# Substitutions in a nanobody designed against a phage head morphogenesis domain-containing protein

The target is a phage head morphogenesis domain-containing protein, and the sequence used here may represent a single domain of it.

Target sequence: MAKKEIDSASIHANRMAKLNSASSSYGCRTLFMHLSALRPDTRTSHAARHGKLFTADQVREWYARDGNSEGCRCSLVEVLVDEQGVPLAPMLVERARQTFEKMKAKGLGDWTREL

The binding site combines strand residues with neighboring helices and loops, and the binder is a 121-residue nanobody (VHH).

Starting design: QVQLQESGGGLVQAGGSLRLSCAASRSISAFYSMNWYRQPPGMQRELVATIFLSGRTDYADSVKGRFTISRDRARNTVYLQMNSLKPEDTGVYYCNAERGYYGDTPDIHYWGQGTQVTVSS

In silico complex, binder last:
């Protein structure tokens, strides 16, 4: 339990640093793809975000509420998008969604049944 | 807010061909995927073919090698070329668009009204 809490706090600090670094990038429009661990103990609300895109502010707001940063092992991947918000490399999102469906099909967790 | 209109259905003899079209009221480049579903008489609707934004395609096993999904992004239109048609291909064919990139909105599917395909023996 103590190790999980320490690892979670370190993971969250890295998440926040990534958001701040990306917001200083020149000319690029960046969204953040949520990657959930998709483990049997993954919370349904966290699994539901897998392969979805968010602004930096949306990520900050979500992790600030409902204890979402506590025990979370999820990561963020920067995704470049065009002016309309469409990914320049859509295979990144497609591969994440394929992994979600593969893990859901295993049926090993509440999130696989609730989603 | 997004409208999909299918066309090209009809009555055709077994072994024949049809090409379905789905015109979208907005750019199809904004969608994660465009899909064709069909509903045979008295049965549940089933996925037939998908084209993803990347251009990758997937097919139901029952139509592989006979059906081809394609798109014309300039015309915001998706096609389903159906060859070697069988009576079991009979049903209402629906165009579907999945918006689902973004997590700040619910997953949204847009549906057309459907076009009838009838394959006579």

All structures and binding outcomes described here are predicted, not measured. Residues are numbered sequentially along each chain, without an antibody numbering scheme.

On the target, the site includes a strand running from Gly51 to Phe54, flanked by Arg49 and Gln58, a loop from Gln84 to Pro87, and a helical surface from Pro90 to Gln98. In the starting model, the binder's CDR1 and CDR2 loops lie against this helical surface, while CDR3 extends to the strand. Each trial modifies the baseline, meaning the best design so far, and is compared with it.

## 1. D104E

Introduced into the starting design, D104E gives a predicted affinity that is severely compromised. Binder Asp104 rests against target Gln58 and forms a hydrogen bond with it. Glutamate keeps the charge and adds only a methylene group, yet the variant cannot be placed on the target with confidence, so there are no new contacts to explain the loss. The starting design remains the baseline.

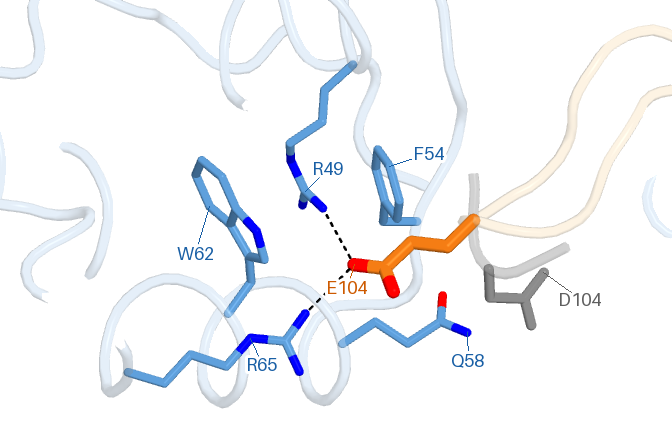
D104E, with the old side chain in gray, the new one in orange, and target Arg49, Phe54, Gln58, Trp62 and Arg65 in blue. Only one of the repeated predictions is pictured each time, with dashes for its possible hydrogen bonds; the text goes by what most predictions agree on, which may be fewer bonds.

## 2. S54L

Versus the baseline, the S54L variant is predicted to bind far worse. In CDR2, Ser54 sits against target Pro90 and Met91 and hydrogen bonds to target Glu94 through both backbone and side chain. The leucine variant yields no reliable complex. Leucine lacks the hydroxyl and may also be too bulky for such a close approach to the helix. Ser54 is retained.

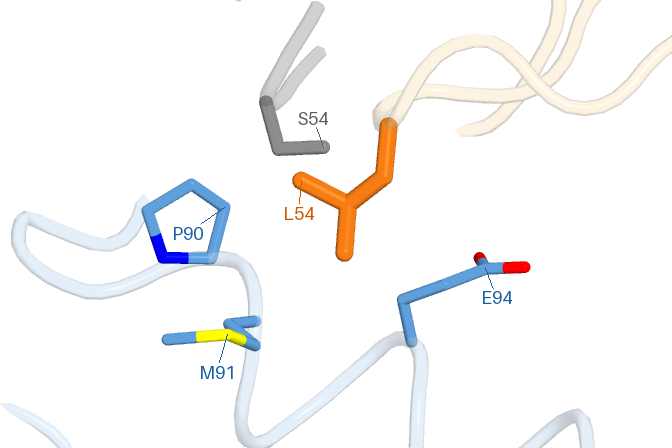
S54L beside target Pro90, Met91 and Glu94.

## 3. Y101W

With Y101W in place, predicted binding rises. In CDR3, Tyr101 pairs its backbone with that of target Leu53 and lies against target Leu53, Pro87 and Val93. Tryptophan preserves the backbone pairing and shifts the packing to Pro87, Pro90 and Val93. Its backbone also gains a hydrogen bond to target Arg97, although binder Glu98 loses its salt bridge to that arginine. The larger indole ring probably covers this nonpolar, proline-rich patch better. Y101W is carried forward.

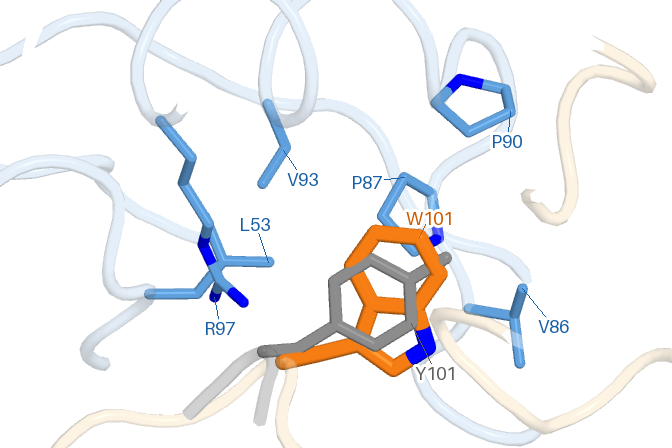
Y101W among target Leu53, Val86, Pro87, Pro90, Val93 and Arg97.

## 4. Y32N

Swapped into the baseline, the Y32N substitution greatly impairs modelled binding to the target. The ring of CDR1 Tyr32 lies against target Glu94 and Arg97, which asparagine only grazes. The salt bridge from binder Arg56 to Glu94 disappears, as do the bond from the binder's Trp101 backbone to Arg97 and the packing of binder Asp104 against target Gln58.

New salt bridges from binder Glu98 and Asp107 to Arg97, and contact between Trp101 and target Val86, do not compensate. The tyrosine ring may help seat the binder on the helix, and it is kept.

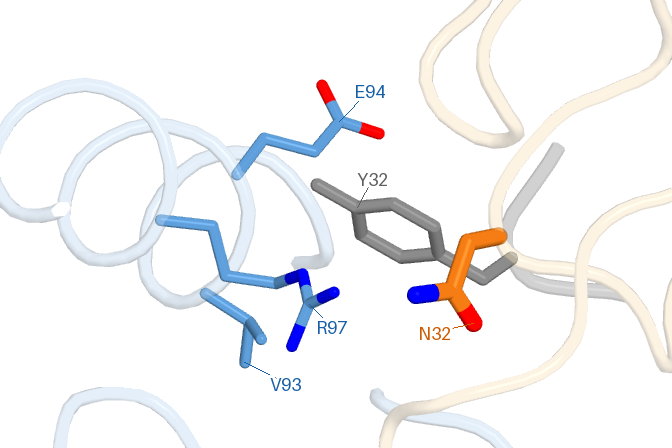
Y32N with target Val93, Glu94 and Arg97.

## 5. G100S

Introduced into the binder, G100S improves the predicted affinity. In CDR3, Gly100 can hydrogen bond to target Arg97 only through its backbone. Serine keeps that interaction and also engages the arginine through its hydroxyl. The gain plausibly comes from adding a polar contact with very little added bulk. The baseline now carries G100S and Y101W.

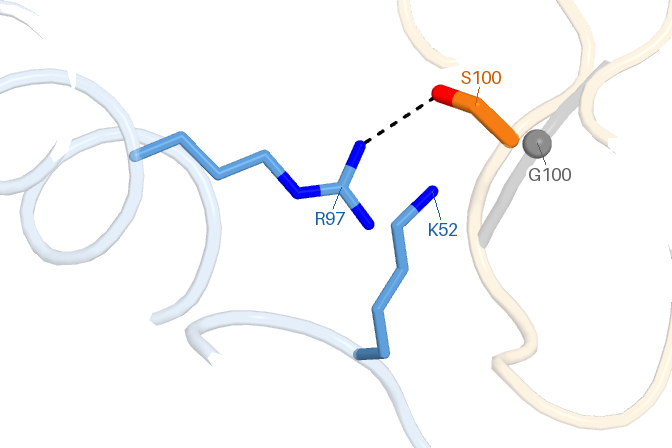
G100S with target Lys52 and Arg97.

## 6. S29A, L53S and D104E

Versus the baseline, the variant combining S29A, L53S and D104E is predicted to bind worse. In CDR1, residue 29 only brushes target Val86 as either serine or alanine. In CDR2, Ser53 retains the leucine's contact with target Pro90 and its backbone hydrogen bond to target Glu94. Binder Glu104 rests against target Phe54 and Gln58 but lacks the aspartate's hydrogen bond to Gln58. This trial cannot assign the decline to any one substitution, and the combination is dropped.

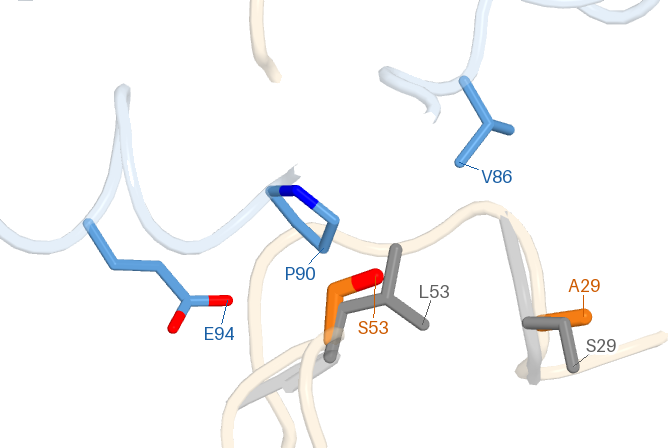
L53S and S29A near target Val86, Pro90 and Glu94.

## 7. S29K, F52Y and G103L

With S29K, F52Y and G103L in place, computed binding falls steeply. Binder Lys29 remains in marginal contact with target Val86, and binder Tyr52 leans on target Glu94 as the phenylalanine does. In CDR3, Leu103 touches target Lys52 and Phe54 but loses the glycine's hydrogen bond to the backbone of target Leu53, while binder Asp104 stops packing against target Gln58. Disturbed strand pairing is a plausible cause, although the substitutions are not separated here. The baseline stands.

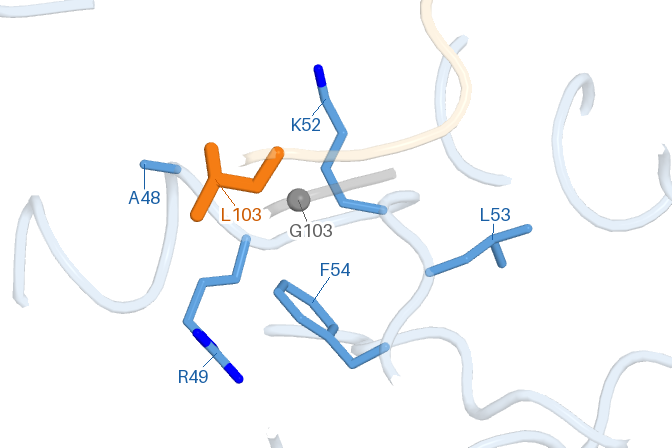
G103L beside target Ala48, Arg49, Lys52, Leu53 and Phe54.

## 8. L53Y, S100H and D107Q

Swapped into the baseline together, L53Y, S100H and D107Q strongly impair predicted binding. In the baseline, binder Leu53 contacts target Pro90 and Glu94, binder Ser100 hydrogen bonds to target Arg97, and binder Asp107 forms a salt bridge with target Lys52. No dependable binding mode emerges for the variant. Crowding by the new rings or removal of the negative charge could each contribute. None of the substitutions is kept.

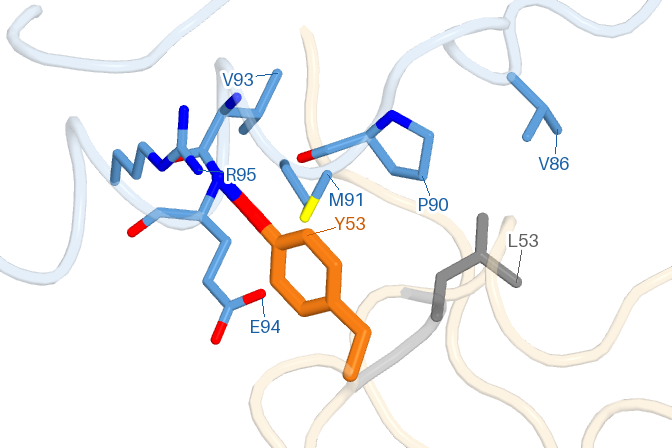
L53Y with target Val86, Pro90, Met91, Val93, Glu94 and Arg95.

## 9. D104E

Introduced into the binder that now carries G100S and Y101W, D104E compromises the predicted affinity. Unlike in trial 1, the contacts can be examined: binder Glu104 reaches target Arg49 to form a salt bridge and lies against target Phe54 and Gln58, but the aspartate's hydrogen bond to Gln58 is gone. In this background, the new ion pair apparently does not repay the exchange. Asp104 stays in the baseline.

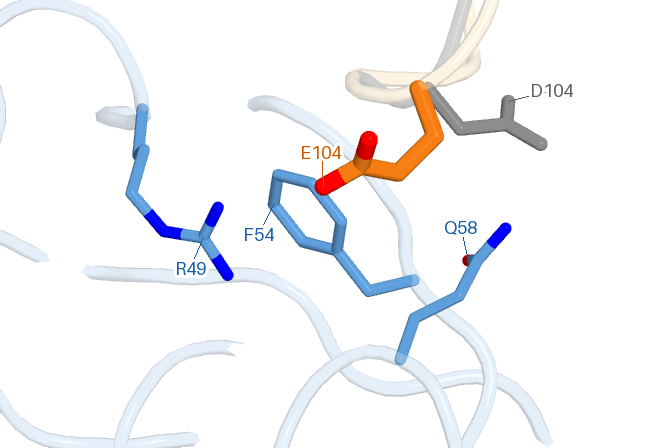
D104E with target Arg49, Phe54 and Gln58.

## 10. A30L, S100Q and G103R

Versus the baseline, the variant with A30L, S100Q and G103R is expected to bind much worse. In CDR1, Ala30 scarcely reaches target Val86, whereas leucine settles against target Gln84. Binder Gln100 keeps the backbone bond to target Arg97 but not the serine's side-chain bond. Binder Arg103 contacts target Phe54 instead of pairing with target Leu53, and binder Asp104 loses its packing against target Gln58. The CDR3 losses may together outweigh the added CDR1 contact. The baseline is unchanged.

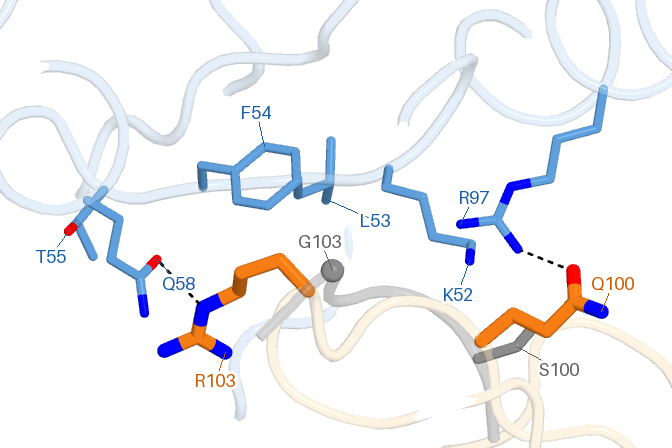
G103R and S100Q with target Lys52, Leu53, Phe54, Thr55, Gln58 and Arg97.

## 11. L53S

With L53S alone in place, predicted binding falls. Binder Ser53 still touches target Pro90 and still bonds through its backbone to target Glu94, so the pattern of contacts does not explain the result. The smaller side chain may bury less nonpolar surface in this background. The baseline keeps its leucine.

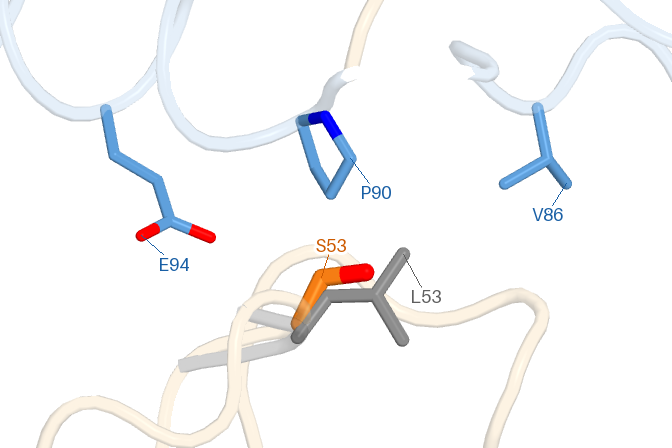
L53S beside target Val86, Pro90 and Glu94.

## 12. G103P

Swapped into the baseline, G103P severely impairs computed binding. Binder Pro103 touches target Phe54, but the glycine's backbone pairing with target Leu53 is lost. Binder Asp104 also disengages from target Gln58, and binder Leu53 loses its backbone bond to target Glu94. Proline has no amide hydrogen to donate and restricts the backbone, both of which probably suit this strand edge poorly. Gly103 is retained.

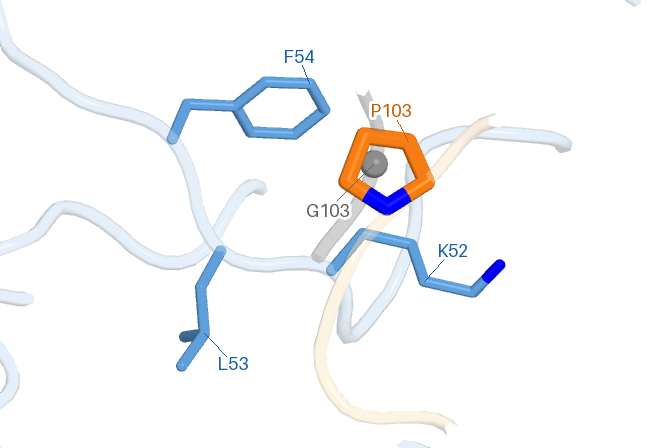
G103P with target Lys52, Leu53 and Phe54.

## 13. G103R

Introduced on its own, G103R gives a greatly reduced predicted affinity. Binder Arg103 gives up the backbone pairing with target Leu53, rests on target Phe54 and brings a positive charge close to target Arg49. The contacts of binder Asp104 with target Gln58 and the bond from binder Leu53 to target Glu94 are again lost, although binder Glu98 regains its salt bridge with target Arg97. Repulsion may add to the penalty, but the broken pairing, shared with the uncharged replacements, is the likelier cause. The substitution is discarded.

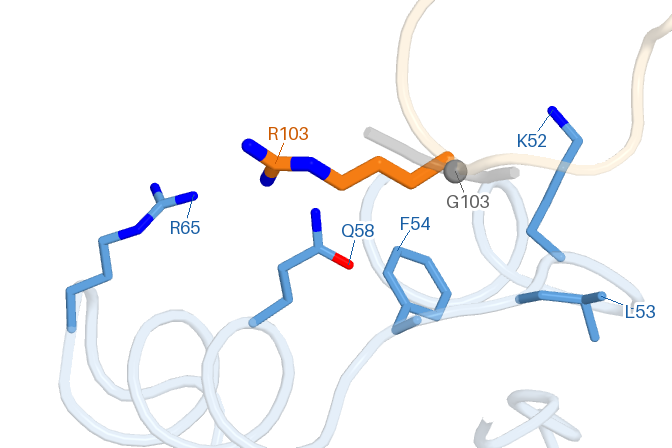
G103R with target Lys52, Leu53, Phe54, Gln58 and Arg65.

## 14. L53R, R56W and S100D

Versus the baseline, the combination of L53R, R56W and S100D is predicted to bind far worse. Binder Arg56 normally forms a salt bridge with target Glu94 and contacts target Gln98, and tryptophan cannot supply that charge. The other substitutions put charges where the binder has leucine against target Pro90 and serine bonded to target Arg97. The variant's position on the target is uncertain, and the individual effects cannot be distinguished. The baseline stands.

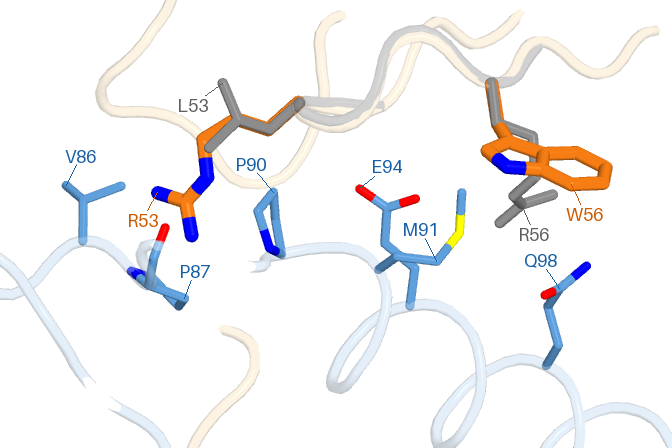
L53R and R56W, superimposed on the baseline pose, with target Val86, Pro87, Pro90, Met91, Glu94 and Gln98.

## 15. W101R

With W101R in place, modelled binding falls sharply. Binder Trp101 covers target Pro87, Pro90 and Val93, while its backbone bonds to target Leu53 and Arg97. The arginine variant gives no convincing complex. Although also large, arginine is flexible and charged, which suggests that this patch needs a broad hydrophobic face as well as bulk. Trp101 is retained.

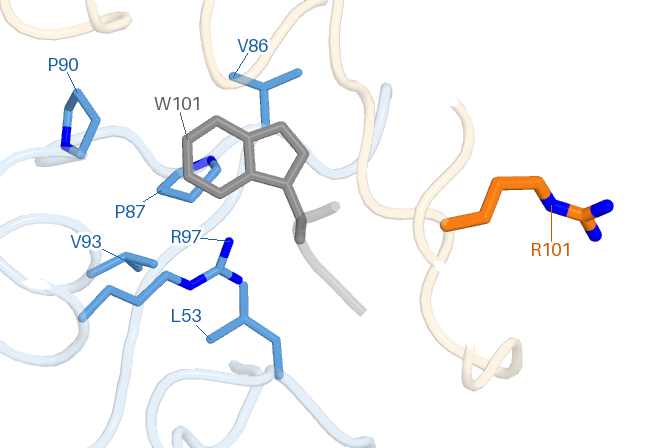
W101R, overlaid on the baseline pose, with target Leu53, Val86, Pro87, Pro90, Val93 and Arg97.

## 16. G103V

Swapped into the baseline, G103V greatly weakens predicted binding. Binder Val103 contacts target Phe54, but the backbone bond to target Leu53 is lost, together with the hold of binder Asp104 on target Gln58. Leucine, proline, arginine and valine all break the same pairing despite their different chemistry. The loop therefore seems to need a closeness of approach, or a backbone conformation, that glycine allows. Gly103 is kept.

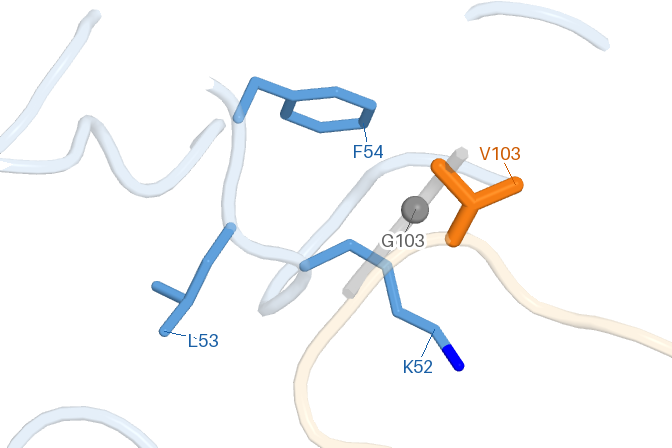
G103V beside target Lys52, Leu53 and Phe54.

## 17. L53N, S100K and Y102E

Introduced together, L53N, S100K and Y102E leave the expected affinity heavily compromised. In the baseline, binder Tyr102 lies against target Leu31 and Gly85 and hydrogen bonds to the Gly85 backbone. Glutamate would replace that ring with a charge, lysine would sit near the like-charged target Arg97, and asparagine would offer less nonpolar surface to target Pro90. Any of these could matter, but the variant is not modelled reliably enough to examine them. None is carried forward.

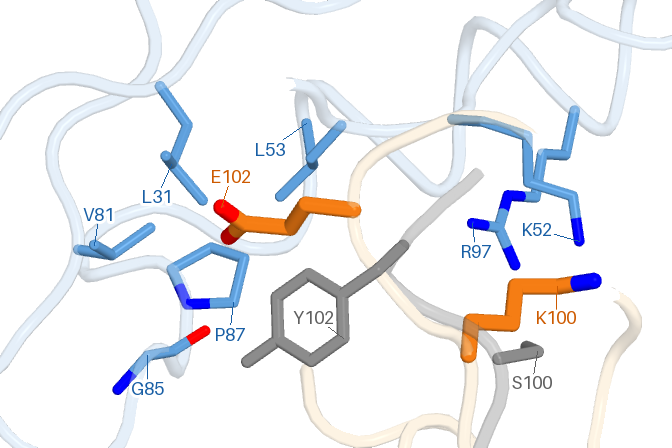
Y102E and S100K, placed on the baseline pose, with target Leu31, Lys52, Leu53, Val81, Gly85, Pro87 and Arg97.

## 18. L53S, E98F and D104E

Versus the baseline, the variant with L53S, E98F and D104E is predicted to bind better. Binder Ser53 preserves the contacts with target Pro90 and Glu94. Binder Glu104 exchanges the hydrogen bond to target Gln58 for a salt bridge with target Arg49, and packs against target Phe54 and Gln58. In CDR3, Glu98 only skims target Arg97, and Phe98 has no persistent target contact. Nearby, binder Ser100 gains a hydrogen bond to target Lys52.

L53S and D104E are each unfavorable alone, and also when combined with S29A, so their effects appear to depend on context. Phe98 may act indirectly by shaping CDR3, but E98F is not tested alone and the contacts do not establish a mechanism. All three substitutions enter the baseline.

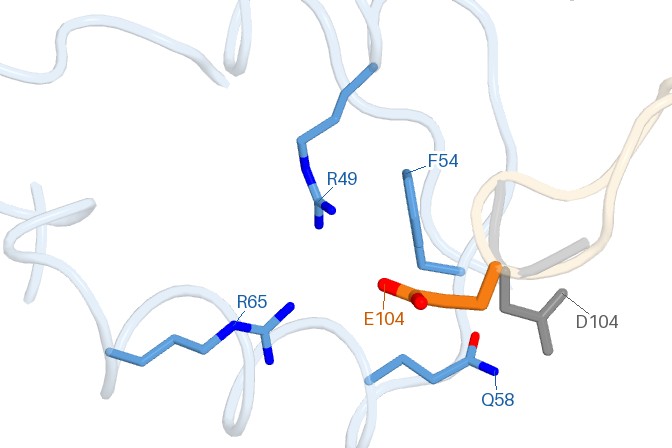
D104E with target Arg49, Phe54, Gln58 and Arg65.

## 19. Y32I

With Y32I in place, predicted binding falls drastically. Binder Tyr32 lies against target Glu94 and Arg97, whereas the isoleucine variant finds no well-defined placement. Since neither polar asparagine nor hydrophobic isoleucine replaces it, the reach and flat face of the tyrosine ring are probably what matter. Tyr32 is retained.

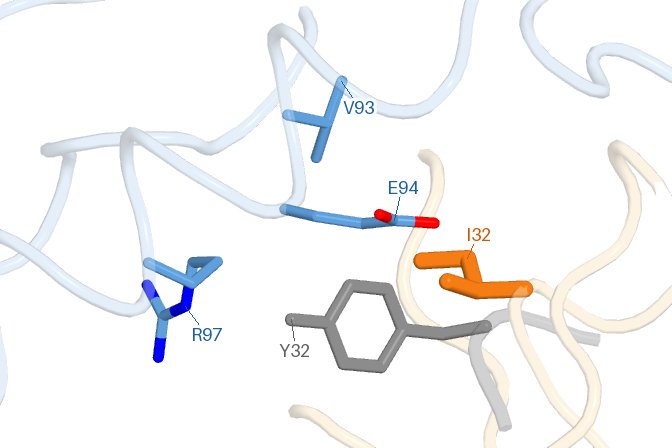
Y32I with target Val93, Glu94 and Arg97.

## Final design and preferences of the target

The best design is that of trial 18, carrying L53S, E98F, G100S, Y101W and D104E. It is predicted to bind far better than the starting design, and its interface is modelled with confidence.

Final design: QVQLQESGGGLVQAGGSLRLSCAASRSISAFYSMNWYRQPPGMQRELVATIFSSGRTDYADSVKGRFTISRDRARNTVYLQMNSLKPEDTGVYYCNAFRSWYGETPDIHYWGQGTQVTVSS

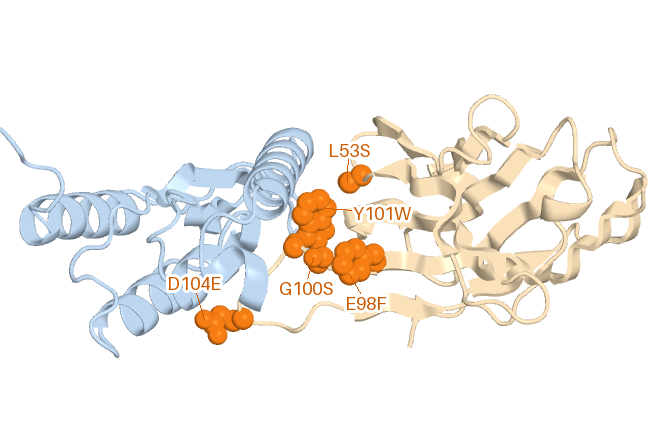
The whole final complex, with the target in pale blue, the binder in pale orange and the side chains that differ from the start as orange spheres.

The predictions favor a CDR3 that pairs with the backbone of target Leu53 through binder positions 101 and 103. Position 101 suits a large aromatic side chain, with tryptophan preferred to tyrosine over target Pro87, Pro90 and Val93, while position 103 calls for glycine. At binder position 100, a small serine supplies hydrogen bonds to target Arg97 and, in the final design, Lys52. Binder Tyr102 against target Leu31 and Gly85, and binder Asp107 opposite Lys52, persist in the final model, though neither is varied alone.

Along the target helix, the models favor binder Tyr32 across Glu94 and Arg97, and a small hydroxyl side chain at binder position 54 bonded to Glu94. Binder Phe52 and Arg56 add packing and a complementary charge at the same glutamate, but their separate contributions are untested. Binder Glu104, reaching target Arg49, is favored only in combination with binder Ser53 and Phe98.

The predictions argue against adding a side chain at binder position 103, removing the ring at 32, placing leucine at 54 or putting arginine on the nonpolar patch at 101. Variants with larger or charged residues at 100 also fare poorly, though always alongside other substitutions. Above all, they favor keeping the backbone pairing and aromatic contacts intact while side chains around them are adjusted.